The target is a thiol-disulfide isomerase/thioredoxin from Spirochaetota.

Target sequence: MNSFHEFDNLEDVKEFIKSGRMRLVYLSRPACGVCSAIKIKVLEIIGKYPELEGTYVNMDIIPESAGEFSIFTIPGIILYIDGKESIREARYVSIEQLEAQIDRFYHMIFD

Starting minibinder: NLNKYAGIPPEILRRIRRIAREIANLIGPEMEEFWFRVGASFYQAGKWELFLQKARDYIAELQ

A model of the two together, with the target as the first chain:
Amino acid sequence: MNSFHEFDNLEDVKEFIKSGRMRLVYLSRPACGVCSAIKIKVLEIIGKYPELEGTYVNMDIIPESAGEFSIFTIPGIILYIDGKESIREARYVSIEQLEAQIDRFYHMIFD
Amino acid sequence: NLNKYAGIPPEILRRIRRIAREIANLIGPEMEEFWFRVGASFYQAGKWELFLQKARDYIAELQ
């Protein structure tokens, strides 16, 4: 996976979350410089796991996503397994811890 | 035109504005409108108390 899926409405994001066993939602806005650096690193993680796909939610385009996903600070990162939230990180994202958690869940499900 | 924020009581909008302004005073004035939209979004999602908790914790962290 070399890019995030992107949608312009909340309903399509919610359908994406249900579209497979393991889905990641990355929430931010273009003006967030720190979010851009973290976005690249999250995409690199996703690329290691063939069954994991991710979507980028632009909160300037979908402002209701803040309340829907209970994301107060950005970037927000939520991992869904079978449509249920399993990881939630916001603002101070440890890439190392996120990758370790994703790796553990991935091999639990697909190994 | 307040159609975007229909259903939010004026006293709630004023409180969201005060909170957003308080955050913006700490991290930059350009952030006020973003945090106003976040607060309105939480209220409209039925998550008002969660917004208040998160905002208070965030403001305390920034100080």

All structures and binding effects described here come from computation, not experiment.

Problem: The binder's S41, in helix 2, hydrogen-bonds to the backbone of the target's P63, E64 and G67. What does the edit S41->T do?

Solution: Computed binding goes down. T41 rests against E64 but keeps only the G67 bond, probably because its extra methyl group crowds this close approach.

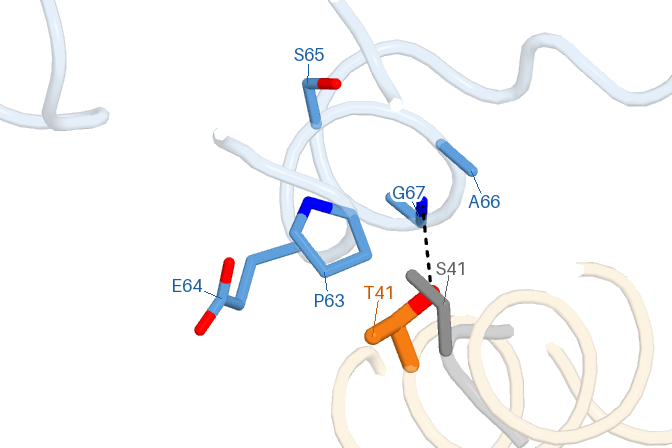
S41->T beside target residues P63 to G67, with the old side chain gray, the new one orange and the target's residues blue. These views use one predicted model apiece and draw its polar contacts as dashes; only those that persist from model to model count as bonds in the text.

Problem: The binder's F42, in helix 2, lies against the target's A66, G67, S70, I71 and F72. How does F42->R fare?

Solution: It is strongly disfavored by the calculation, which finds no reliable docking. A flexible, charged chain is probably a poor substitute for a ring on this largely nonpolar patch.

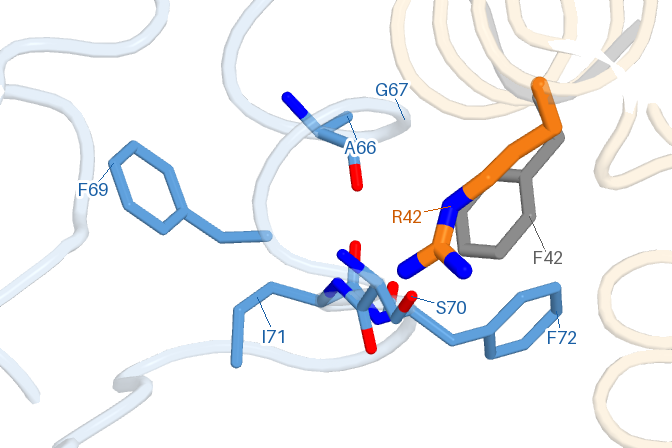
F42->R laid onto the earlier design's pose, with target residues A66, G67 and F69 to F72.

Problem: What if S41->P replaces the binder serine that bonds to the target's backbone?

Solution: Computed binding drops sharply, and the binder's placement becomes uncertain. Proline has no hydroxyl and is likely to distort helix 2.

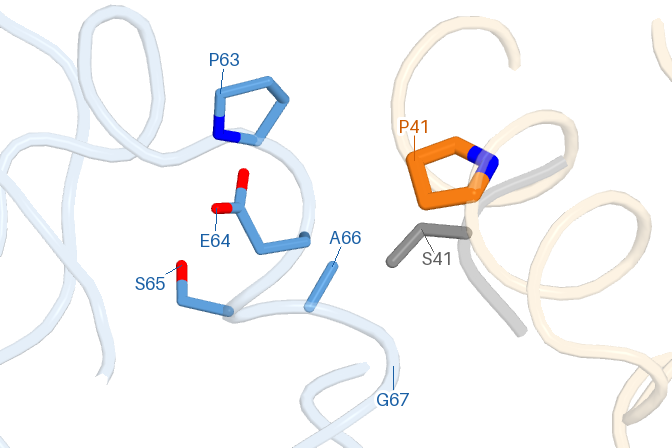
S41->P near target residues P63 to G67.

Problem: The binder's S41 reaches the target's P63, E64 and G67 with a short side chain. How does S41->Y, with its hydroxyl on a ring, compare?

Solution: It comes out far behind in the prediction, without a dependable bound structure. Tyrosine is presumably too large for the space.

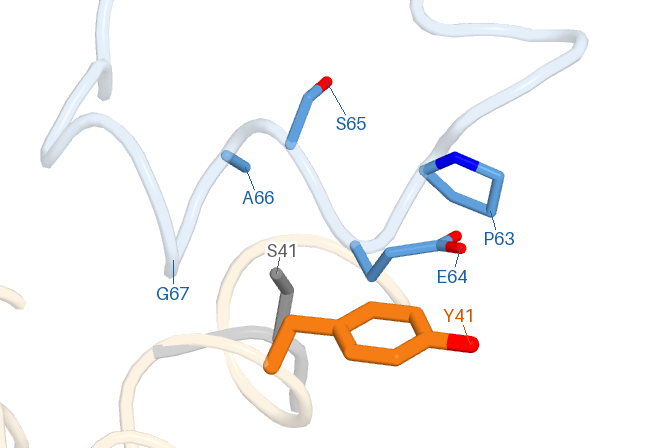
S41->Y alongside target residues P63 to G67.

Problem: The binder's K54, in helix 3, leans on the target's F72. What follows from reversing its charge with K54->E?

Solution: The edit is predicted to strengthen binding and enters the parent sequence, the best design so far, on which each round builds. E54 still touches F72 and adds a salt bridge to the target's R91, the likely source of the gain.

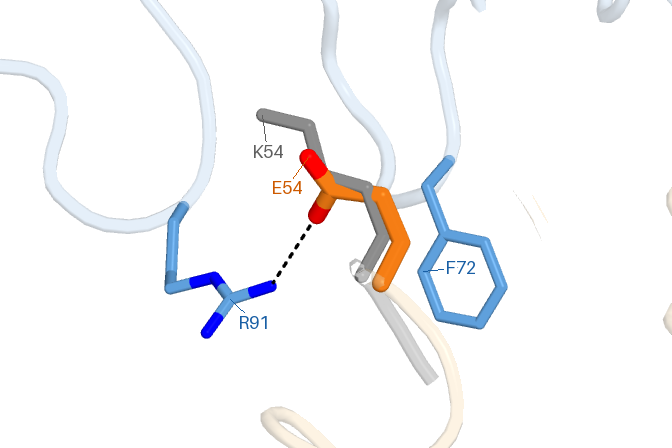
K54->E with the target's F72 and R91.

Problem: The binder's Y58, in helix 3, covers the target's F72 and T73. What is the effect of Y58->I?

Solution: The calculation disfavors it. I58 reaches only F72, and the binder's V38 loses touch with that ring. Tyrosine's length and flat face seem to fill this site better.

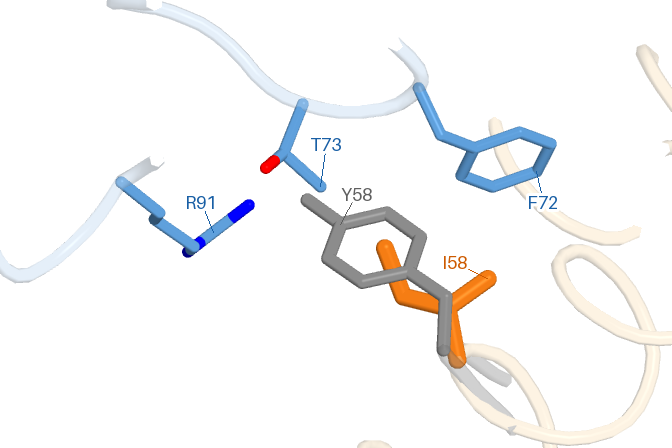
Y58->I with the target's F72, T73 and R91.

Problem: The binder's F42 spans the target's A66, G67 and S70 to F72. What happens with the nonpolar exchange F42->L?

Solution: This is predicted to weaken binding greatly, and no convincing complex emerges. Together with the arginine result, it suggests that the site needs the ring's size and shape as well as its hydrophobicity.

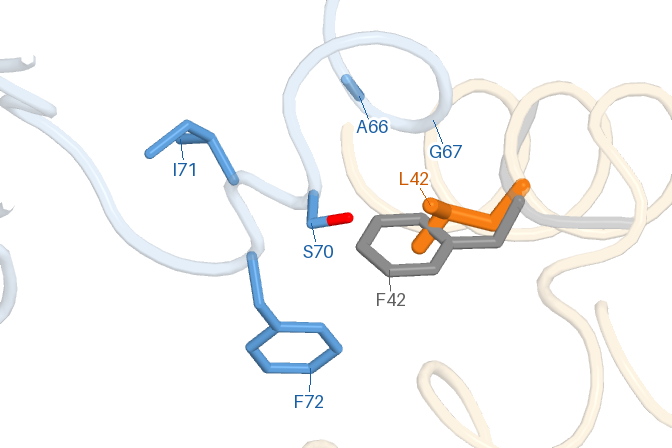
F42->L laid onto the earlier design's pose, with target residues A66, G67 and S70 to F72.

Problem: In the parent sequence, helix 2 sets F34 against the target's R29, M59 and I74. How does F34->M fare?

Solution: Computed binding goes down. M34 only grazes R29 and M59, and the binder's V38, S41 and K47 lose contacts with the target's F72, P63 and G67, respectively. A slender, flexible chain may seat the helix less firmly.

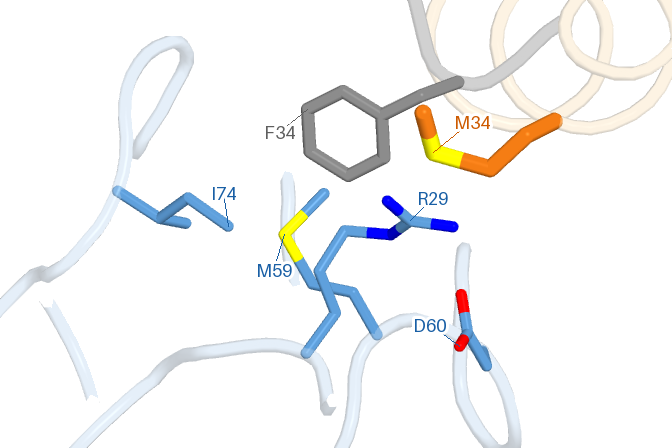
F34->M with the target's R29, M59, D60 and I74.

Problem: The binder's E54 touches the target's F72 and pairs with R91. What does E54->I bring?

Solution: It falls far behind in the prediction. I54 still meets F72, but the salt bridge disappears, and the binder's F42, F51 and A55 all lose that ring. Beyond removing the charge, the branched side chain may disturb the pocket around F72.

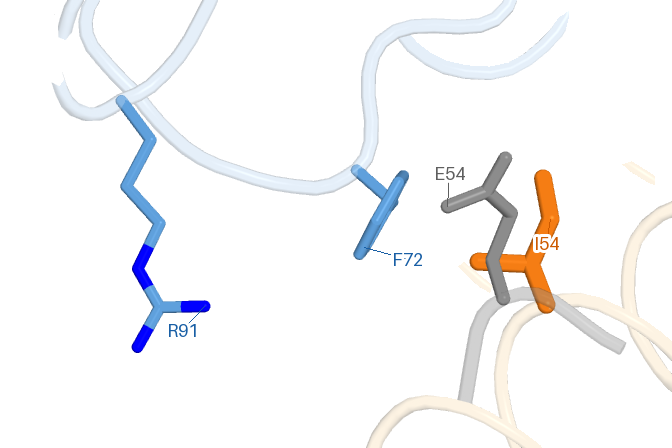
E54->I beside the target's F72 and R91.

Problem: The binder's F34 rests on the target's R29, M59 and I74. What happens with F34->L?

Solution: The calculation favors it, and L34 joins the parent sequence. Leucine gives up R29 but, unlike methionine, stays snug against M59 and I74. The binder's E61 also gains contact with the target's Y92, so a small repositioning may contribute.

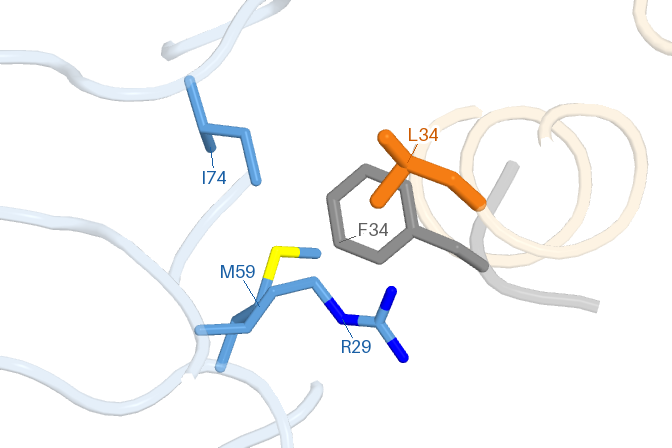
F34->L with the target's R29, M59 and I74.

Problem: The binder's A55, in helix 3, touches the target's F72. How does the larger side chain of A55->L fare?

Solution: Computed binding goes down steeply. L55 still touches F72, but the binder's S41 loses its bond to the target's E64, and the binder's E61 comes away from the target's Y92. The added bulk probably pushes the partners out of alignment.

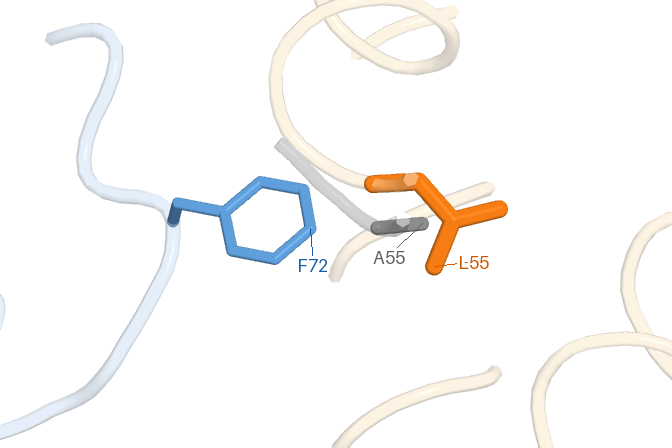
A55->L next to the target's F72.

Problem: The binder's N25, in helix 1, has no lasting contact with the target. What does N25->D do?

Solution: Predicted binding is essentially unchanged, and the parent sequence keeps N25. D25 also stays clear of the target, which likely explains why its charge matters little.

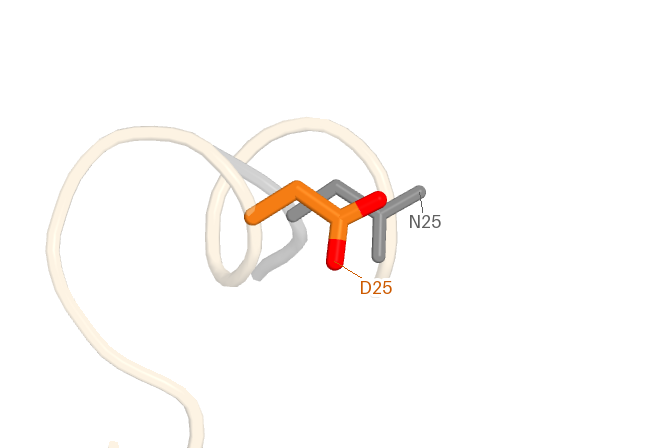
N25->D, with no target residue close enough to be drawn.

Problem: The binder's W35, in helix 2, lies on the target's F72 and T73 and hydrogen-bonds to the F72 backbone. How does W35->Y compare?

Solution: It comes out ahead in the prediction and is carried forward. Y35 retains only the packing against F72, so the contacts do not explain the gain.

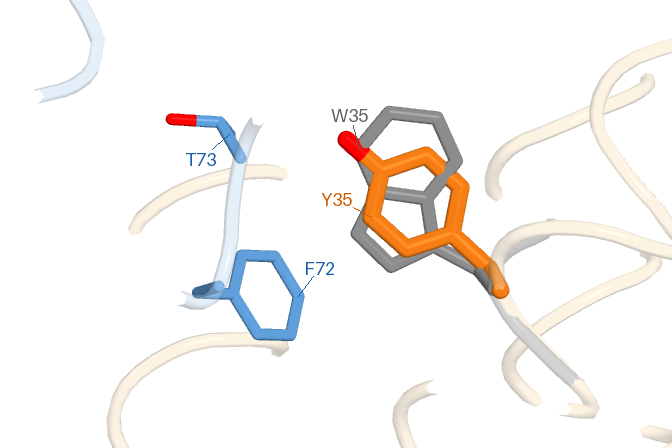
W35->Y with the target's F72 and T73.

Problem: The binder's S41 bonds to the backbone of the target's P63, E64 and G67 and now also nestles against E64. What comes of S41->V?

Solution: It is heavily disfavored by the calculation. V41 touches E64, A66 and G67, and the binder's R37 gains contact with P63, but the serine's hydrogen bonds are gone. Added packing apparently cannot replace them, which fits the milder penalty for threonine, with its hydroxyl.

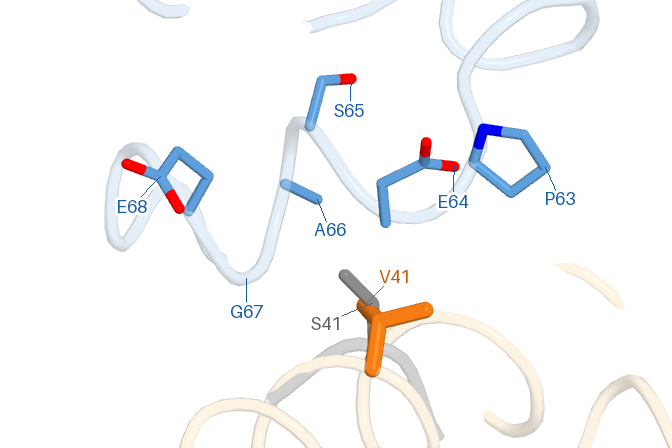
S41->V beside target residues P63 to E68.

Problem: The binder's L50, in helix 3, only brushes the target's S70. What is the effect of L50->F?

Solution: The edit is predicted to weaken binding, although F50 now sits against S70. The contacts offer no clear reason, though a large ring may gain little from a small polar neighbor.

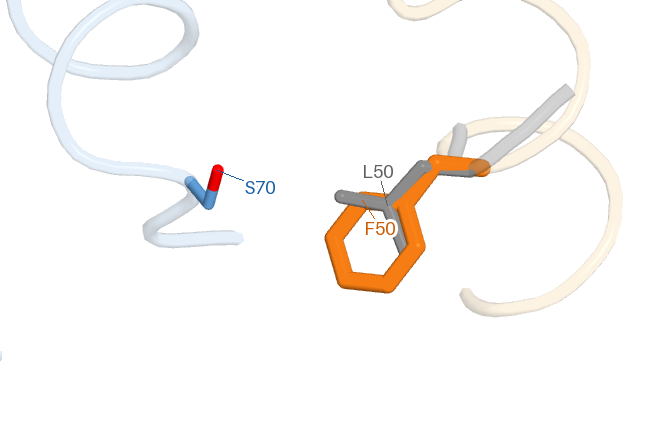
L50->F near the target's S70.

Problem: From a binder loop, K47 hydrogen-bonds to the target's S70 and the backbone of G67 and E68, and also rests on G67. How does K47->R, which keeps the charge, fare?

Solution: Computed binding goes down by a wide margin. R47 keeps the bonds to G67 and S70 but loses the E68 bond and the G67 packing, while the binder's L34 picks up the target's R29. Lysine's compact tip probably fits the end of this target helix better than arginine's broad one.

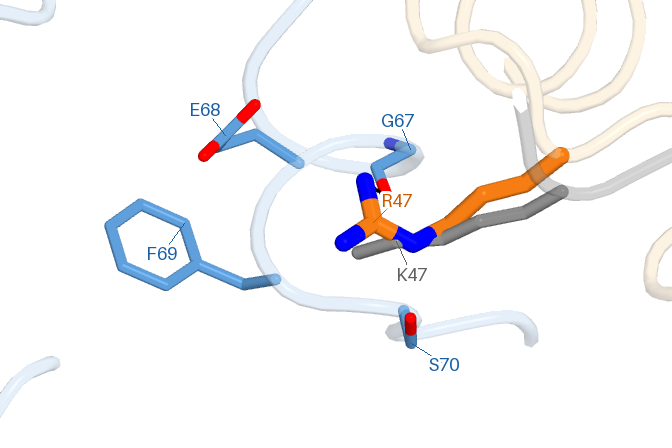
K47->R with target residues G67 to S70.

Problem: The binder's Y35 lies against the target's F72. What happens with Y35->Q?

Solution: The two come out about level in the prediction, so Y35 stays. Q35 touches F72 and bonds to its backbone, while the binder's S41 no longer presses on the target's E64. A ring seems to be optional here.

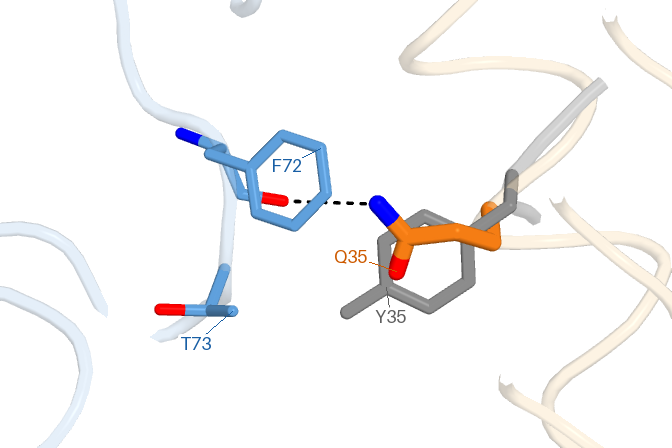
Y35->Q with the target's F72 and T73.

Problem: The binder's L34 contacts the target's M59 and I74. With tyrosine now at position 35, what does the reversal L34->F do?

Solution: Computed binding goes up, and F34 returns to the parent sequence. It regains the target's R29. The binder's Y35 also bonds to the target's F72 backbone, while its R37 and V38 meet the target's P63 and A66. Leucine was favored beside W35, so the preference at position 34 appears to depend on its neighbor, perhaps because phenylalanine fits better beside the smaller ring.

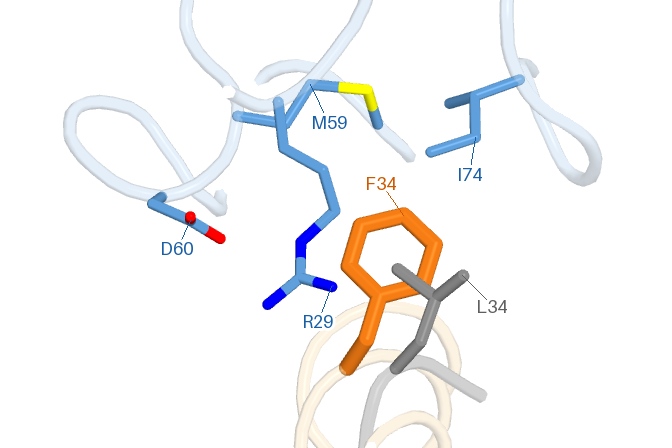
L34->F with the target's R29, M59, D60 and I74.

Problem: The binder's R37, in helix 2, forms a salt bridge with the target's D60 and touches P63, but sits near the positive R29. How does R37->S fare?

Solution: Computed binding hardly moves, and R37 is retained. S37 only skims P63. Losing the attraction to D60 may be offset by relief of the repulsion from R29.

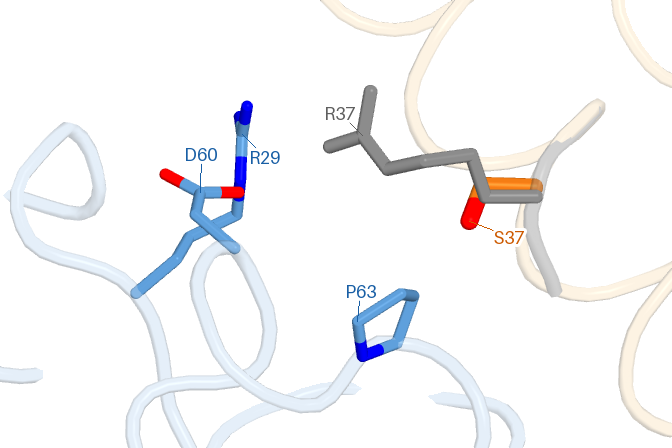
R37->S with the target's R29, D60 and P63.

The best design overall carries W35->Y/K54->E. It comes out far ahead of the starting design in the prediction, with a confidently modelled interface.

Final sequence: NLNKYAGIPPEILRRIRRIAREIANLIGPEMEEFYFRVGASFYQAGKWELFLQEARDYIAELQ

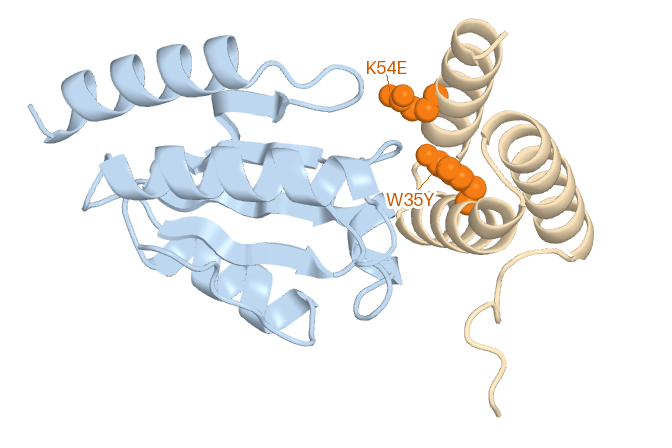
The whole final complex, with the target pale blue, the binder pale orange and the side chains that differ from the start as orange spheres.

The predictions favor a binder that encloses the target's F72, here with I23, Y35, V38, F42, F51, E54, A55 and Y58. Within that pocket they prefer phenylalanine at 42, a small residue at 55 and tyrosine over isoleucine at 58. Along the target's P63 to S70 stretch, they favor precise hydrogen bonding from the binder's S41 and K47. The target's R91 is best met by negative charge, supplied by the binder's E54 and E61.

On the target's R29, M59 and I74, the calculation favors phenylalanine at binder position 34 when tyrosine sits at 35, but leucine when tryptophan does, so these positions are best chosen together. Glutamine at 35, aspartate at 25 and serine at 37 are each tolerated. The predictions argue against replacing S41 or F42, enlarging A55 or L50, and placing methionine at 34, arginine at 47 or isoleucine at 54.